Scientist: The target is a bacterial TonB C-terminal domain-containing protein.

Target sequence: MFSDARYDAAYLHNPEPPYPPMSKKMRETGRVTLRVFVLASGSAGKVEIKNSSGFARLDESARTTVLEKWRFVPARRGNENVDAWVNLSVSFNLRS

Starting minibinder: DEYEVRIEVELDELGPGADPDKVLFQALNAYFLQARRSRAAAIRAKRRIYRRLRRLLGPETAERKWRRFLAELERLQ

Predicted starting complex, target first:
Amino acid sequence: MFSDARYDAAYLHNPEPPYPPMSKKMRETGRVTLRVFVLASGSAGKVEIKNSSGFARLDESARTTVLEKWRFVPARRGNENVDAWVNLSVSFNLRS
Amino acid sequence: DEYEVRIEVELDELGPGADPDKVLFQALNAYFLQARRSRAAAIRAKRRIYRRLRRLLGPETAERKWRRFLAELERLQ
Repeated sequence: MFSDARYDAAYLHNPEPPYPPMSKKMRETGRVTLRVFVLASGSAGKVEIKNSSGFARLDESARTTVLEKWRFVPARRGNENVDAWVNLSVSFNLRS
Repeated sequence: DEYEVRIEVELDELGPGADPDKVLFQALNAYFLQARRSRAAAIRAKRRIYRRLRRLLGPETAERKWRRFLAELERLQ
């Protein structure tokens, strides 16, 4: 049970999108909503900005990290994995 | 820490007549996103998912979805 292949998908570490250094300097904060097309493989096939944070650097950090480095539990129909969309909210906040 | 990045799977697209496969898909990803943080976060995520399902789908539908969610969670862990 602990070594099942499906177990590996559940244990994948999805890294936080980095807070861009220039965004920290400019004190940019906000919330971006991503629309993610999760492939049957569990990979992100597309990542679109559904609602911008108001700052392109924040939006791009979230989008590219999810697209390039994230894994998901794929959607299923019967016993088959299928492609499906899911929305993520990513909030970037600063503490003084 | 000087900053915080917080990430959540949105469940607000659920409503009456929602596709059960989509409900399960969203719930599982919401759970695992929180579970990677801590065991306490995983427990809170389960409770939050259950309450959201009951509010959006009513008790009968929510119970069926919840049982399916728990079964899939066991299969994946």

Every structure and binding effect here is a computational prediction, not a measurement.

The first mutant is E2D/K22I. The binder's loop residue E2 pairs backbones with target R95, while K22, in helix 1, grazes target W85. What happens?

Colleague: It is predicted to bind better and becomes the incumbent, the design we build on. D2 keeps the backbone bond and also rests against target R95, while I22 brushes target R77 and A84. The closer fit may help, but neither substitution can be credited alone.

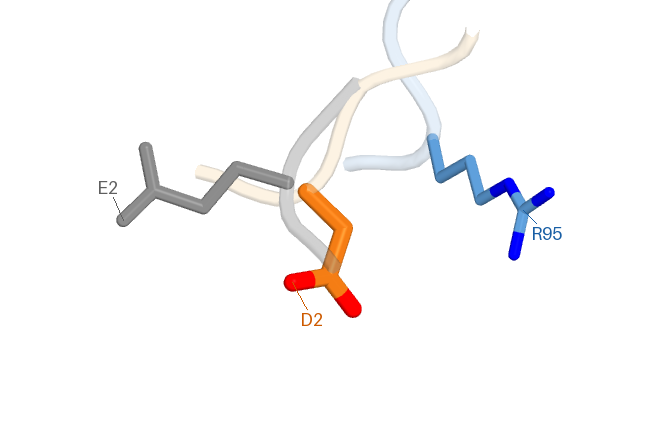
E2D beside target R95, with the old side chain gray, the new one orange and target residues blue. Dashes in these pictures mark polar contacts in a single prediction; the text counts only contacts that most of the models share.

Scientist: What about Q26F/L33V, in helix 1? Q26 skims target W85 and V86, and L33 lies against target Y11 and W70.

Colleague: The modelled interface improves, so both join the incumbent. F26 settles onto target V86 and N87, V33 retains target W70, and binder E10 and E13 gain polar contacts. The ring plausibly covers the target strand better, though the valine could contribute too.

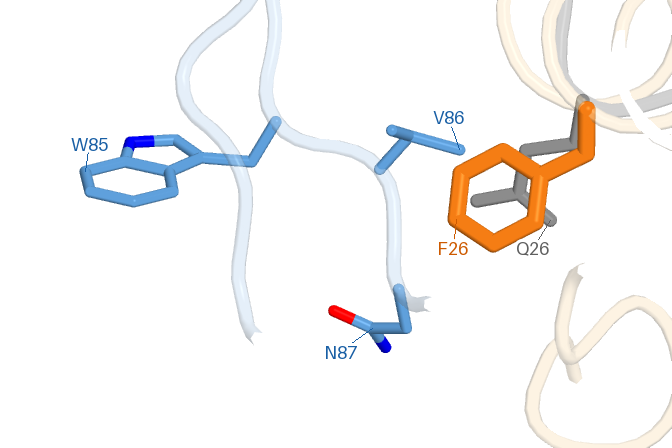
Q26F with target W85, V86 and N87.

Scientist: Take N29F/L76F. N29 touches target F72 and hydrogen-bonds to the backbone of target V73. L76, in helix 3, meets target Y11 and V73.

Colleague: That mutant is predicted to bind far worse. F29 reaches more of the target's aromatic residues but loses the hydrogen bond, and F76 trades its partners for target Y7. Covering a backbone polar group without satisfying it may be costly, as may the shift in helix 3.

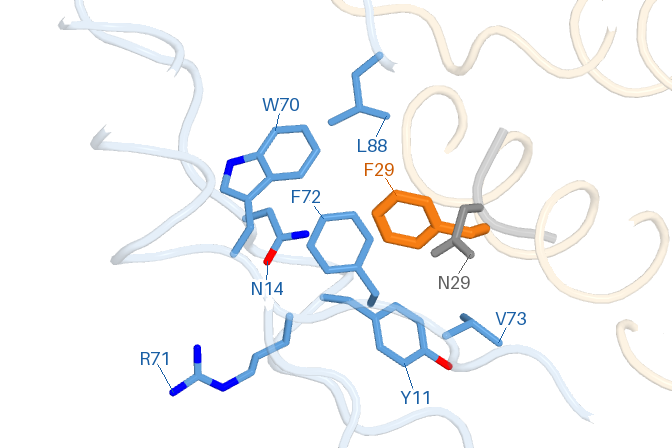
N29F amid target Y11, W70, F72 and V73.

Scientist: And Y3M/F25R? Y3, on the binder's strand, touches target Y19 and K24. F25, in helix 1, nestles among target V38, V73 to A75, and A84 to V86.

Colleague: The modelled interface deteriorates sharply. M3 keeps the same partners. R25 hydrogen-bonds to target P74's backbone but abandons most of the pocket and approaches the positive target R76. Lost hydrophobic burial and charge repulsion are the likely causes.

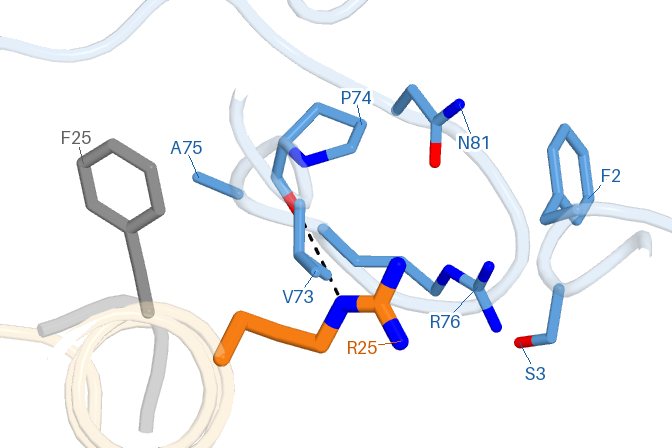
F25R near target P74, A75 and R76.

Scientist: How does E13H/R75Y fare? Loop residue E13 forms a salt bridge with target K50 and a hydrogen bond with target N87. R75, in helix 3, sits near the like-charged target R76.

Colleague: It is predicted to be deleterious. H13 still touches target N87 but makes neither polar bond, and Y75 meets target M1. Any relief from repulsion seems outweighed by those losses.

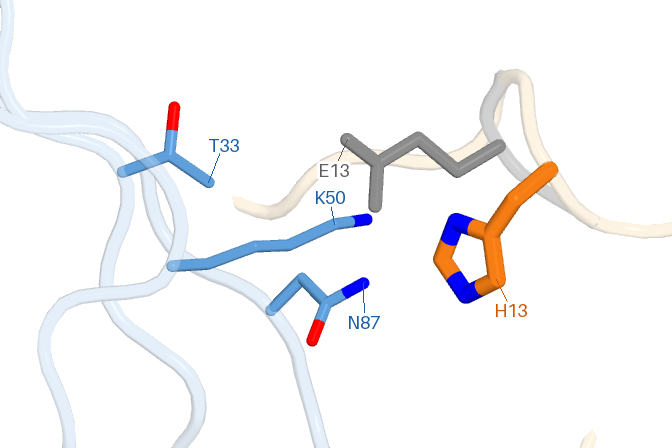
E13H with target T33, K50 and N87.

Scientist: Consider D21L/I22F, early in helix 1. D21 pairs its charge with target R77, and I22 only brushes target A84.

Colleague: Predicted binding is much worse. L21 gives up the salt bridge, F22 leans on target A75, and the binder shifts position, also parting its D19 from target R77. Either the missing charge or the added bulk could be responsible.

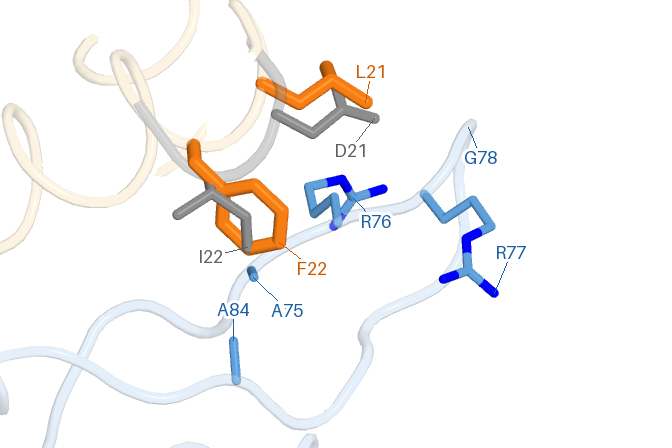
D21L/I22F around target A75, R76, R77 and A84.

Scientist: What of E4A/R6K? These binder strand residues make backbone hydrogen bonds to target N93 and S91, respectively.

Colleague: The pair is predicted to be neutral, so the incumbent stays. Both bonds survive, presumably because strand pairing asks little of these side chains.

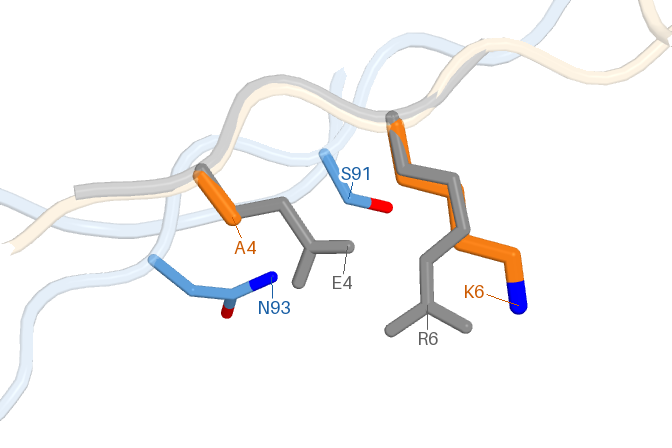
E4A/R6K opposite target S91 and N93.

Scientist: Then R6K/D19L? Binder R6 pairs with target S91, and loop residue D19 forms a salt bridge with target R77.

Colleague: This one is predicted to bind far worse. K6 keeps its backbone bond, but L19 finds no lasting partner, and binder D21 also lets go of target R77. Since R6K was tolerated alongside E4A, losing the acid at 19 is the likelier cause.

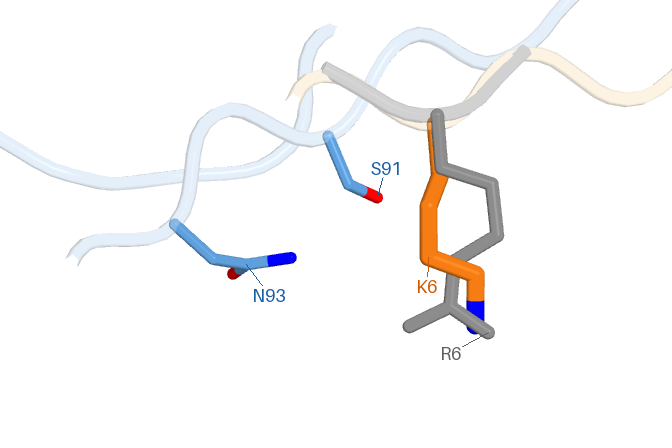
R6K beside target S91 and N93.

Scientist: How about E8L/F32T? Strand residue E8 pairs backbones with target S89, while F32, in helix 1, covers target Y11, L12 and V73.

Colleague: Predicted binding hardly changes, and neither is kept. L8 preserves the pairing, and T32 touches only target Y11. The ring appears dispensable, although a new salt bridge from binder E72 to target R76 might compensate.

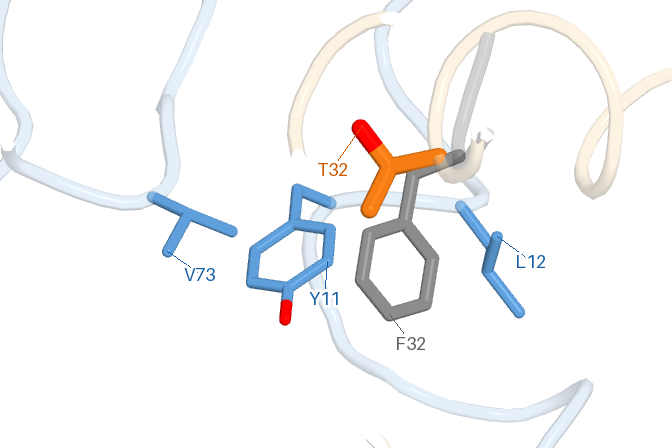
F32T with target Y11, L12 and V73.

Scientist: And F26Q/F32L? F26 lies on target V86 and N87, and F32 on target Y11, L12 and V73.

Colleague: The modelled interface deteriorates. Q26 loses target N87, L32 loses target L12, and binder E13's salt bridge disappears. Given the tolerance for threonine at 32, I suspect the substitution at 26, though it isn't isolated.

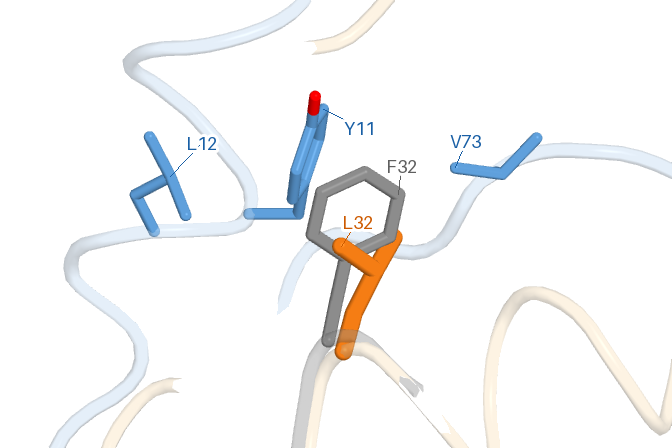
F32L facing target Y11, L12 and V73.

Scientist: What does E13W/L76W do? E13 bonds to target K50 and N87. L76 touches target Y11 and V73, with a backbone hydrogen bond to the former.

Colleague: It is predicted to be neutral, leaving the incumbent in place. W13 lies across target T33, K50 and N87, perhaps replacing polar bonds with surface contact in a way histidine could not. W76 stays against both of leucine's partners.

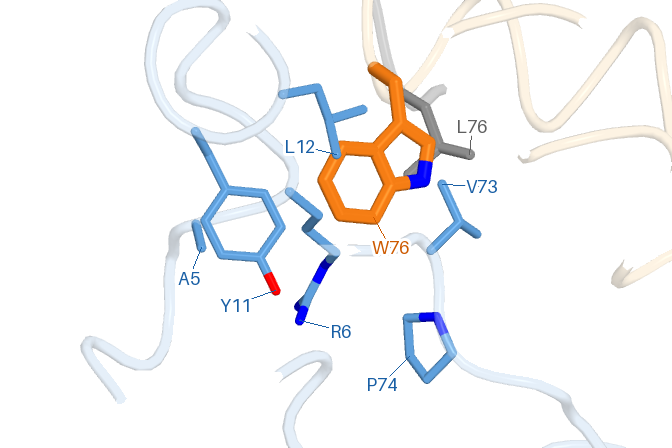
L76W near target Y11 and V73.

Scientist: Now D2S/R36W. D2 pairs with and rests on target R95. R36, in helix 1, touches target L12 and hydrogen-bonds to target N14's backbone.

Colleague: The mutant is predicted to bind about as well as the incumbent, which stands. S2 adds a hydrogen bond to target R95's backbone, W36 moves to target H13, and binder R37 gains a salt bridge with target E16. Gains and losses may cancel.

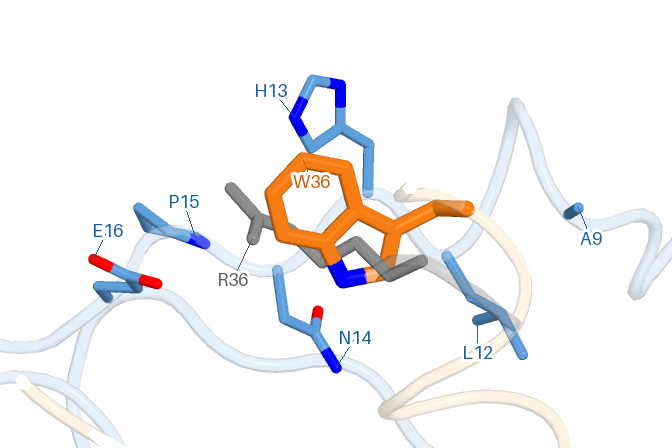
R36W alongside target L12, H13, N14 and E16.

Scientist: What about R6D/F26Q? Binder R6 pairs backbones with target S91, and F26 covers target V86 and N87.

Colleague: It is predicted to bind worse. D6 holds the pairing, but Q26 merely skims target W85 and V86, and binder E10 and E13 lose hydrogen bonds. Both mutants carrying F26Q suffer, suggesting the ring supports this region, although D6 may share the blame.

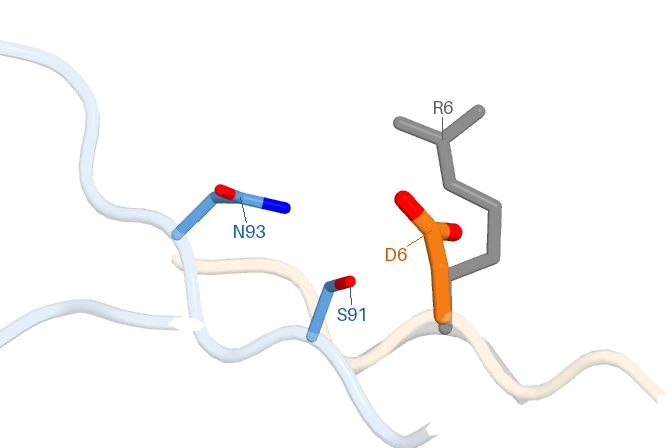
R6D opposite target S91 and N93.

Scientist: And V5A/I22Q? Strand residue V5 fits among target E16, Y19 and F92, while I22 lightly touches target A84.

Colleague: Together they are predicted to be deleterious. A5 reaches only target F92, Q22 has no stable contact, and the salt bridges to target R77 vanish. Either looser strand packing or disturbance near the start of helix 1 could explain it.

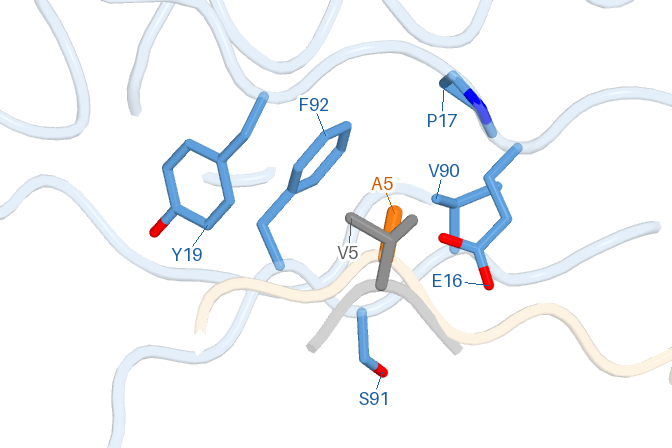
V5A among target E16, Y19 and F92.

Scientist: How does E8W/F32S compare? E8 makes a backbone bond with target S89, and F32 contacts target Y11, L12 and V73.

Colleague: The modelled interface is about as good, so the incumbent holds. W8 spreads over target R31, S89 and S91, while binder E10 loses its salt bridge to that arginine. S32 keeps only target Y11, again suggesting that 32 needn't be large, unless tryptophan masks a loss.

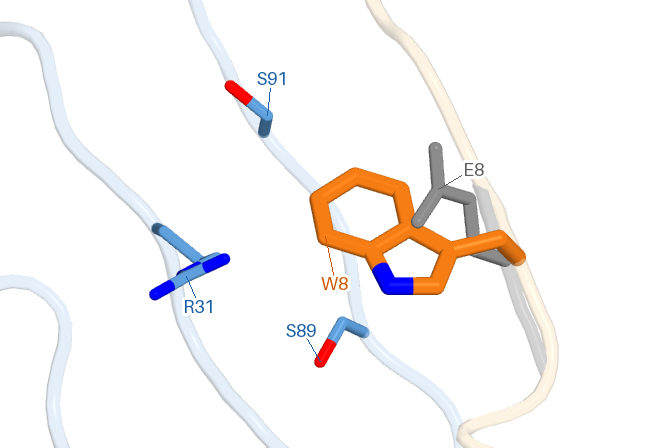
E8W with target R31, S89 and S91.

Scientist: Consider V9A/R36E. Strand residue V9 sits against target L88, and R36 contacts target L12 and N14.

Colleague: Binding is predicted to be worse. A9 scarcely reaches target L88. E36 keeps the hydrogen bond to target N14's backbone, but binder L76 leaves target Y11 and V73. Thinner hydrophobic packing is a plausible cause, though the charge reversal cannot be excluded.

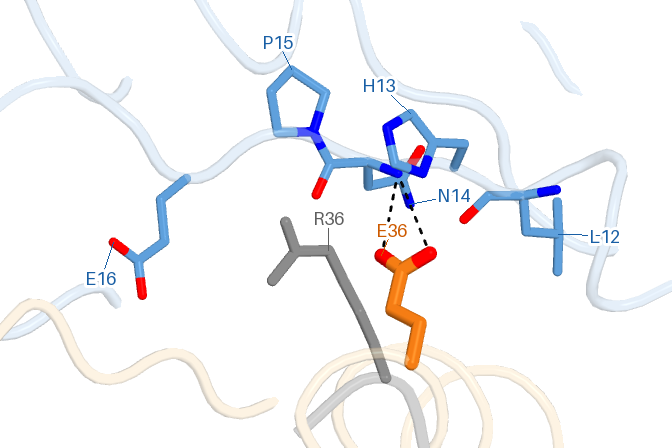
R36E near target L12, H13 and N14.

Scientist: Which design comes out best?

Colleague: The incumbent carrying E2D/K22I/Q26F/L33V, which has a confidently modelled interface and is predicted to bind better than the start.

Final sequence: DDYEVRIEVELDELGPGADPDIVLFFALNAYFVQARRSRAAAIRAKRRIYRRLRRLLGPETAERKWRRFLAELERLQ

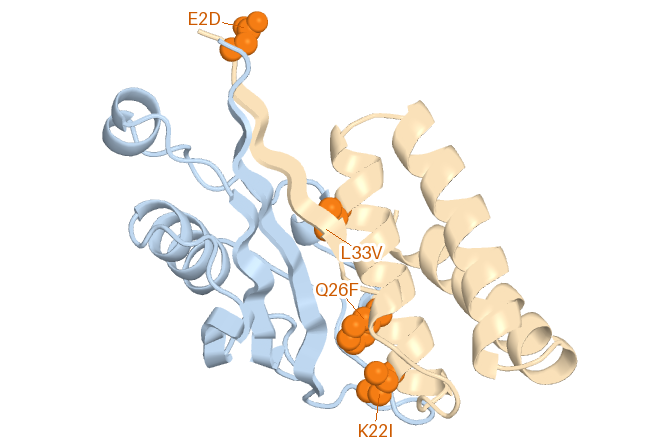
The final complex, with the target pale blue, the binder pale orange and the substituted side chains as orange spheres.

Scientist: So what does this target want from a binder?

Colleague: The predictions favor a binder strand pairing along target N87 to R95, with hydrophobic side chains like V5, I7 and V9. On helix 1, they favor F25 in the nonpolar pocket, an aromatic ring at 26 over target V86 and N87, and N29 bonding to target V73's backbone. They also favor acids at binder 19 and 21 facing target R77, and glutamate at 13, where tryptophan may also serve.

Binder positions 4, 6, 8 and 32 look more permissive. The predictions argue against charge at 25, bulk replacing the hydrogen bond at 29, alanine at 5 or 9, and removing the acids at 19 or 21. Since the substitutions came in pairs, each of these preferences remains an inference.